Student: Which surface does this minibinder cover on its target, the transcription factor Pcc1 from Hypocreomycetidae?

The target is: MATATDPDFPCSLTLTIPFPTDRLAAVAHQALAVDKELSPLVSRAFVVKSQPADDAASSVLEVHYKATTNRMLRVAVNSFMDSLKLVIEVIEQLDADVLEQK

The starting binder is: SEWHDPVQLNVDEETMLDIVKDVAKLGDESEIEEYHEEEEGKIYFRVYIKLRKGVLYIDFNFNLKQ

The predicted pose of the binder on its target:
Amino acid sequence: MATATDPDFPCSLTLTIPFPTDRLAAVAHQALAVDKELSPLVSRAFVVKSQPADDAASSVLEVHYKATTNRMLRVAVNSFMDSLKLVIEVIEQLDADVLEQK
Amino acid sequence: SEWHDPVQLNVDEETMLDIVKDVAKLGDESEIEEYHEEEEGKIYFRVYIKLRKGVLYIDFNFNLKQ
Repeated sequence: MATATDPDFPCSLTLTIPFPTDRLAAVAHQALAVDKELSPLVSRAFVVKSQPADDAASSVLEVHYKATTNRMLRVAVNSFMDSLKLVIEVIEQLDADVLEQK
Repeated sequence: SEWHDPVQLNVDEETMLDIVKDVAKLGDESEIEEYHEEEEGKIYFRVYIKLRKGVLYIDFNFNLKQ
């Protein structure tokens, strides 16, 4: 399904969140998708994209939000960020030894 | 404001700033880069959030065109 402008949901934004691996991006996606309290005035879609880099694989989690009004968009993103904060904290613990040595 | 074509906005400036501000509160320290392209009036933000073991960034792309 295309993510083109939807006249019923004119307010939109995209968040791009980088992750070190496709696996971590997928974990984040699954964890964030568990929260199903989205209003019928808001629509969101998750896309996990892997970069085609030959030497350093990285992934991004794109979150496409659209809403009927700017206020609904803000409310939805605020709720998402609360969840993202928790997910990032978990991922940081899992990834603790990758770049930074103790 | 001075930064974009106001002909038609899908997301208004106040909403953009509120969202970026709220994201900046995720970490103990954060830094916000505002970026706009003159010709198309596109505005995006990159928010750097300091975590215990590194820095996370989140890119916001706002659809400001009609």

Tutor: It covers a strand edge and the neighboring helix. The binder's third strand pairs with target Thr14 and Thr16, while its first helix lies along target Asn70 through Lys85. All structures and binding outcomes here are computed predictions, not measurements.

Student: Does the candidate with Leu9Asn and Asn63Gln bind worse than the start?

Tutor: No, it is predicted to bind far better, and becomes the best design so far. Binder Leu9 has no lasting contact, whereas Asn9 hydrogen-bonds to target Ser12, and neighboring binder Asn10 gains a backbone bond with target Pro10. Position 63 stays disengaged. Better loop anchoring may explain the gain, though neither replacement is isolated.

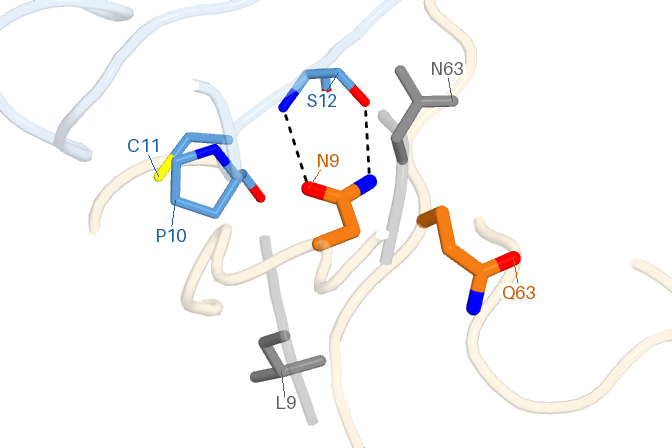
Leu9Asn and Asn63Gln beside target Pro10, Cys11 and Ser12, with old side chains gray, new ones orange and target residues blue. Each close-up shows one of several predicted models, with close polar atoms joined by dashes; a bond that most other predictions lack is treated as absent in the text.

Student: Are Gly54Ile and Asn61Lys likely to make it stickier?

Tutor: No, it is predicted to be less sticky. Loop residue Ile54 reaches target Ile88, where glycine only grazes target Leu99. But position 61 switches its backbone pairing from target Thr14 to Ser12, and the binder shifts, suggesting a disturbed strand alignment.

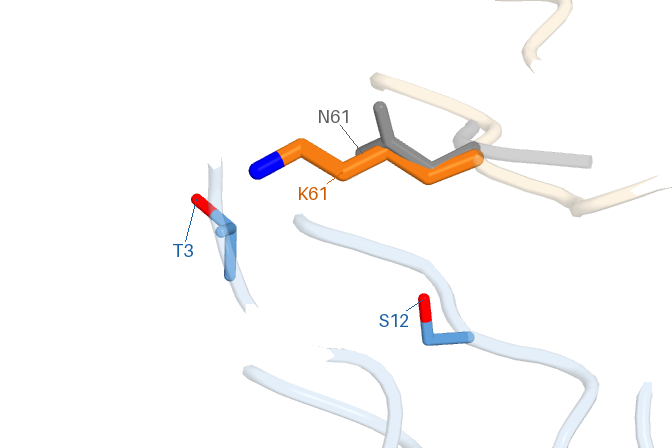
Asn61Lys with target Thr3 and Ser12.

Student: Should Val23Asp with Phe60Pro enhance or reduce affinity?

Tutor: A large reduction is expected. Binder Val23 normally rests against target Met81, and binder Phe60 against target Leu15; this candidate cannot be placed reliably. Burying a charge or putting proline into a strand could each be responsible.

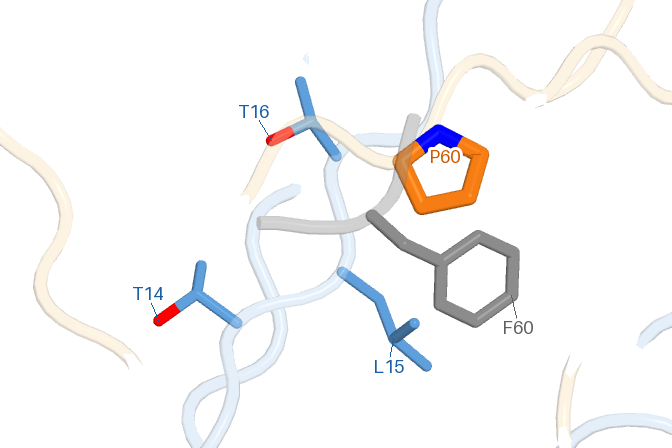
Phe60Pro with target Thr14, Leu15 and Thr16.

Student: Is the candidate with Gln8Val, Leu26Ile and Asp59His worse than the best design so far?

Tutor: Yes, its predicted binding is worse. Val8 gains contact with target Leu13, Ile26 keeps target Met81 and adds Lys85, and His59 retains the backbone pairing with target Thr16. Binder Val11 loses target Cys11, however, so loop rearrangement may offset those gains.

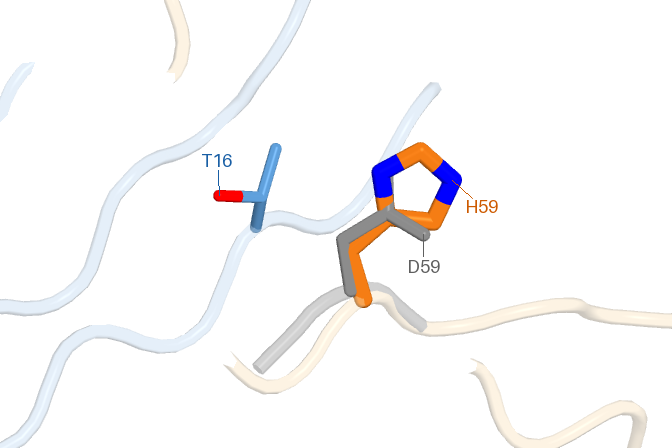
Asp59His beside target Thr16.

Student: Would Gln8Pro and Asn9Tyr make the binder stickier?

Tutor: No, predicted binding is about unchanged, so neither is kept. Neither new residue holds the target. Position 9 loses its bonds to target Ser12, but binder Asn10 picks one up, perhaps compensating.

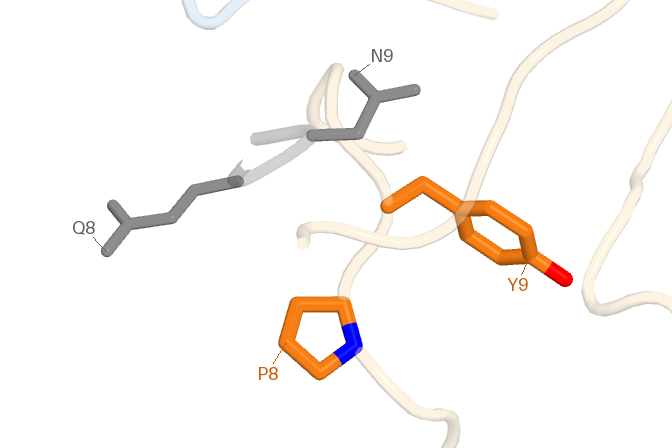
Gln8Pro and Asn9Tyr in the binder's loop.

Student: Do you expect Asn9His with Tyr57Trp to raise or lower affinity?

Tutor: The prediction is lower affinity. On the strand, Trp57 lies against target Pro18 just as tyrosine does. His9 gives up the bonds to target Ser12 and binder Asn10 releases target Pro10, this time with no evident compensation.

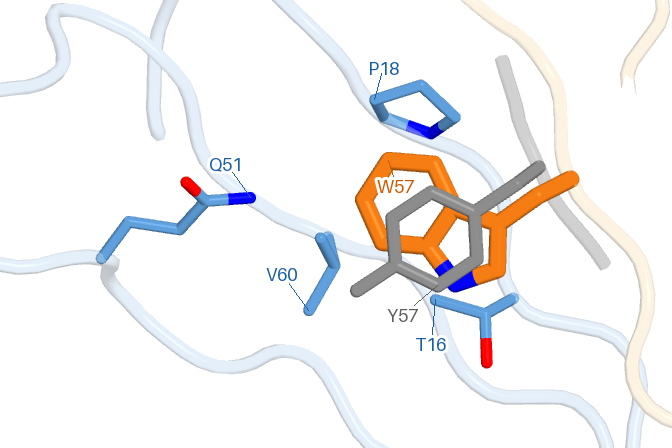
Tyr57Trp with target Thr16, Pro18, Gln51 and Val60.

Student: Is binding worse with Trp3Gln, Asp5Ile and Val11Phe?

Tutor: Yes, far worse in the predictions. Position 3 stays unengaged, and position 5 loses target Pro7. Binder Val11 nestles against target Cys11 and Ser12, whereas Phe11 only brushes target Asn70, and nearby loop bonds disappear. The ring may fit poorly.

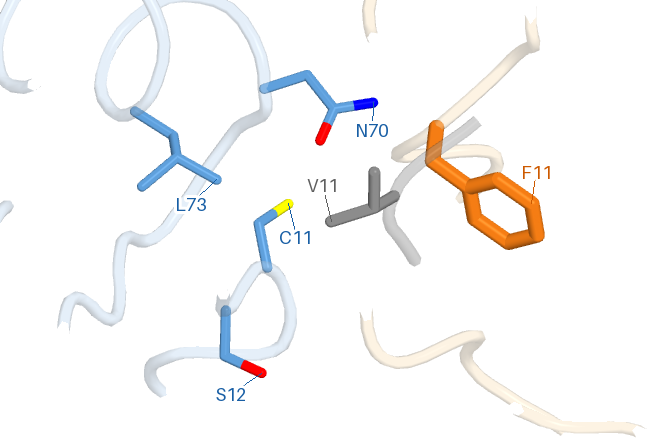
Val11Phe with target Cys11, Ser12, Asn70 and Leu73.

Student: Is Val11Ala alone likely to be stickier?

Tutor: No, it is modeled as less sticky. Alanine loses the same packing and loop bonds as phenylalanine. With both smaller and larger side chains losing hold, valine's intermediate, branched shape seems to suit this spot.

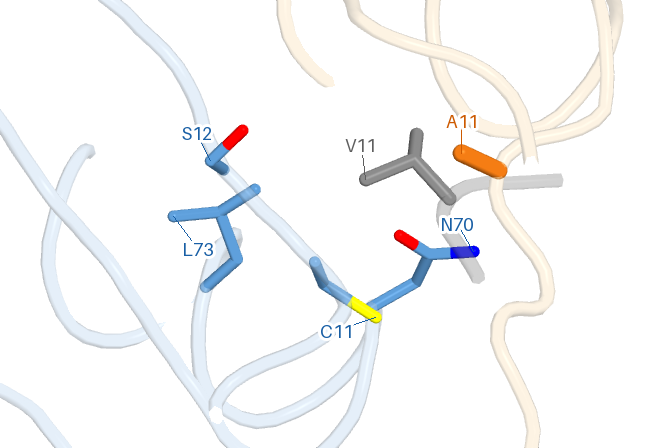
Val11Ala with target Cys11, Ser12, Asn70 and Leu73.

Student: Is Gln8Asn affinity-enhancing or affinity-reducing?

Tutor: It is expected to be reducing. Glutamine skims target Pro10 and asparagine skims target Ser12, so direct contacts explain little. The effect may be indirect, since binder Asn9 and Asn10 lose hydrogen bonds to those target residues.

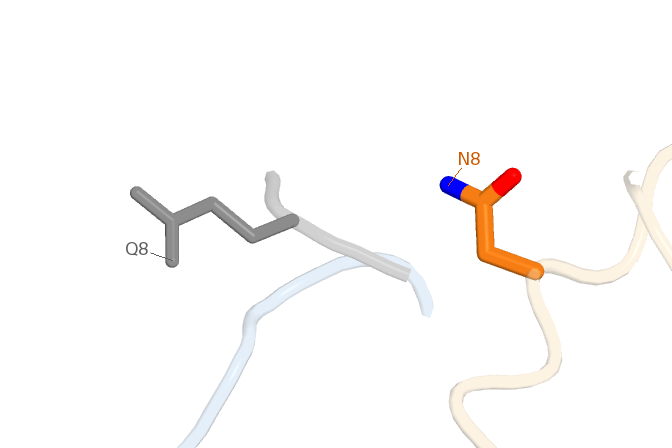
Gln8Asn in the binder's loop.

Student: Does combining Asn9Val, Asn10Tyr and Asp12Met worsen binding?

Tutor: Yes, predicted binding is far worse. The original polar residues bond to target Ser12, Pro10 and Asn70. None of their more hydrophobic replacements keeps a stable contact, and the binder shifts, plausibly because the loop loses its anchors.

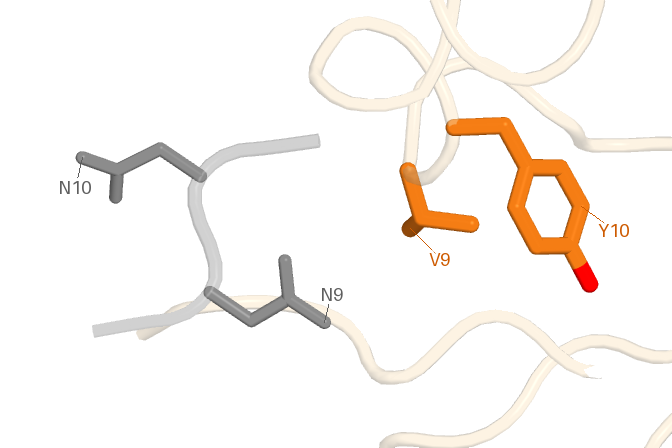
Asn9Val and Asn10Tyr in the binder's loop.

Student: Might Asn10Gly, Leu51Phe and Gln63Asn make it stickier?

Tutor: Yes, it is predicted to be stickier, and all three carry forward. Phe51 presses against target Lys85 and Ile88, where leucine makes only glancing contact. Restored Asn63 pairs its backbone with target Ser12, as binder Asn9 lets go. Gly10 keeps the bond to target Asn70 but releases target Pro10, and binder Gln8 settles onto target Pro10, Cys11 and Thr69. No single replacement can take the credit.

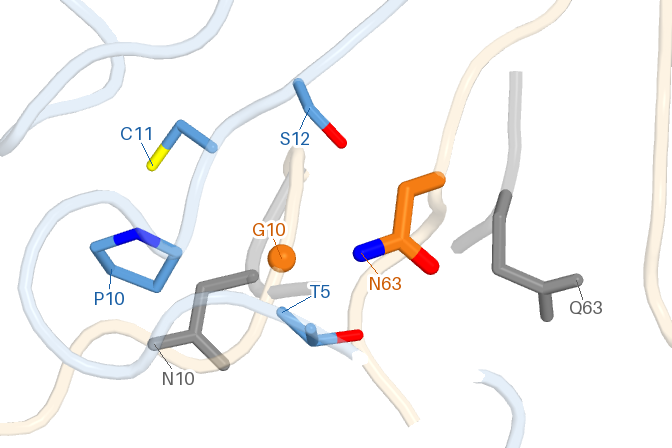
Asn10Gly and Gln63Asn with target Thr5, Pro10, Cys11 and Ser12.

Student: Should Asp18Glu with Phe51Ile strengthen or weaken affinity?

Tutor: Neither is expected, so the best design so far stands. On the helix, Glu18 preserves aspartate's salt bridge with target Arg74. Ile51 trades target Lys85 and Ile88 for Glu92, suggesting that the ring is not essential.

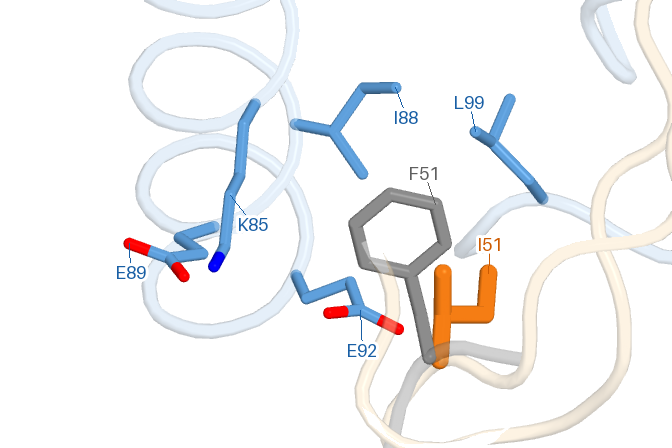
Phe51Ile with target Lys85, Ile88 and Glu92.

Student: Is the Gln8Glu candidate a worse binder?

Tutor: No, it is predicted to be equivalent, and is not kept. Similarly shaped glutamate retains glutamine's packing and its hydrogen bond to target Asn70. Reach may matter more than charge here.

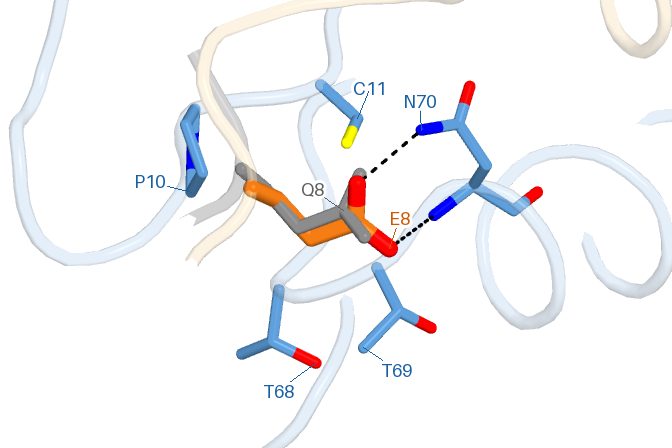
Gln8Glu with target Pro10, Cys11, Thr69 and Asn70.

Student: Are Asp5Leu, Val11Lys and Phe60Pro likely to add stickiness?

Tutor: No, the prediction is far less sticky. Binder Asp5 has no stable contact to lose, but Val11 and Phe60 normally meet target Cys11 and Leu15. No dependable bound arrangement emerges. Both candidates containing Pro60 share that result, casting suspicion on proline, which lacks the backbone hydrogen used in strand pairing.

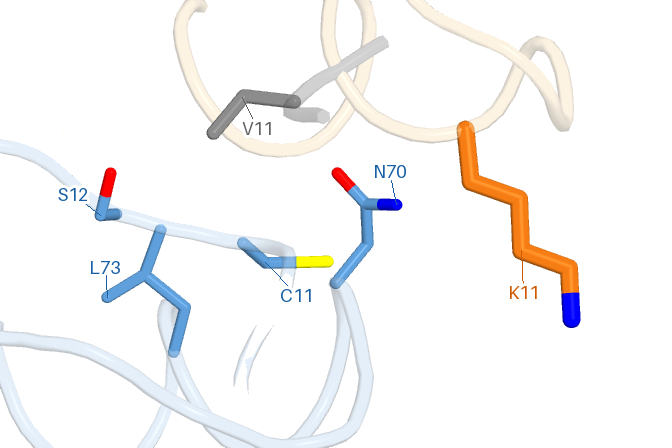
Val11Lys, overlaid on the earlier pose, with target Cys11, Ser12, Asn70 and Leu73.

Student: Would Gly54Ile alone enhance or reduce affinity?

Tutor: It is expected to enhance it, and is kept. Glycine hardly reaches target Glu92, whereas isoleucine fits against target Leu24, Ile88 and Glu92, with a backbone bond to the last. It probably covers a hydrophobic patch. Its earlier setback may therefore reflect Asn61Lys or the different surrounding sequence.

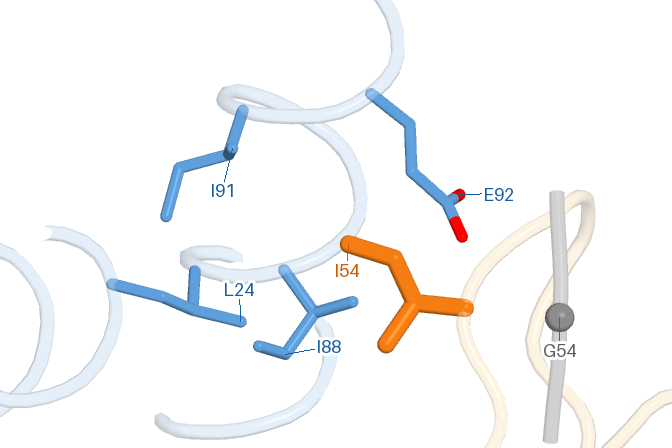
Gly54Ile with target Leu24, Ile88, Ile91 and Glu92.

Student: Is the Gly10Asp candidate worse than the best design so far?

Tutor: Yes, its computed binding is worse. Asp10 keeps glycine's backbone bonds and adds packing against target Pro10, while binder Asn9 regains target Ser12. But binder Gln8 loses its hold on target Pro10 and Asn70, and binder Asn63 its bond to target Pro10, apparently a poor trade.

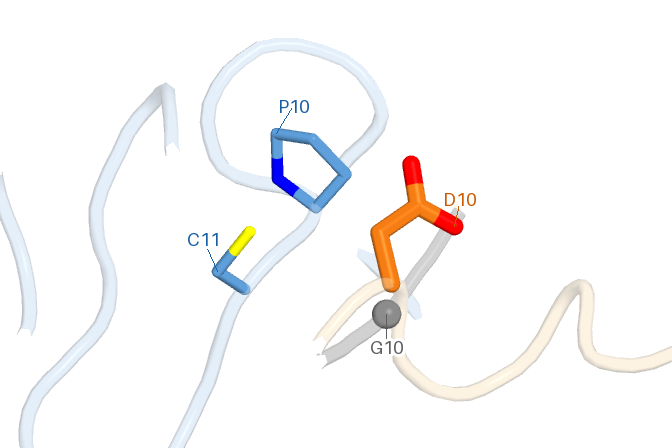
Gly10Asp beside target Pro10 and Cys11.

Student: Which design is best overall?

Tutor: The one carrying Leu9Asn, Asn10Gly, Leu51Phe and Gly54Ile, with position 63 back to asparagine. It is predicted to bind far better than the start, with a confidently modeled interface.

Its sequence is: SEWHDPVQNGVDEETMLDIVKDVAKLGDESEIEEYHEEEEGKIYFRVYIKFRKIVLYIDFNFNLKQ

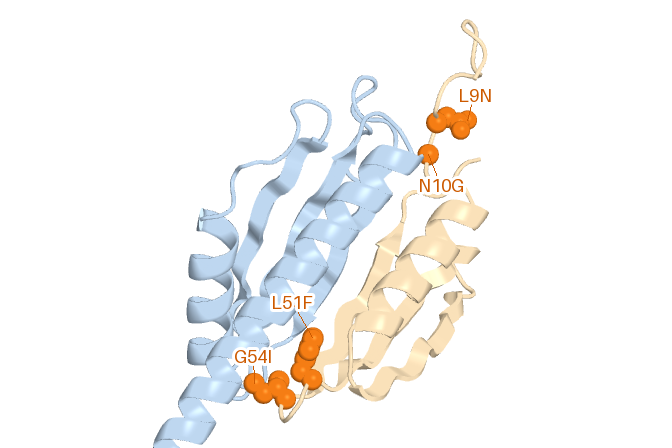
The final complex, with the target pale blue, the binder pale orange and side chains that differ from the start as orange spheres.

Student: So what does this target want from a binder?

Tutor: The predictions favor a strand whose positions 59, 61 and 63 pair with target Thr16, Thr14 and Ser12, while hydrophobic binder Ile58, Phe60 and Phe62 cover target Leu13, Leu15 and Ile17. On the binder's helix, they favor acidic residues at 18 and 22 facing target Arg74, and nonpolar ones at 19, 23 and 26 along target Val77 and Met81.

In the loops, they favor hydrophobic side chains at 51 and 54 around target Ile88, valine at 11, glutamine or glutamate at 8, and glycine over aspartate at 10. They argue against proline at 60, a charge at 23, lysine at 61 and stripping the polar residues from 9, 10 and 12, although those warnings all come from combined replacements.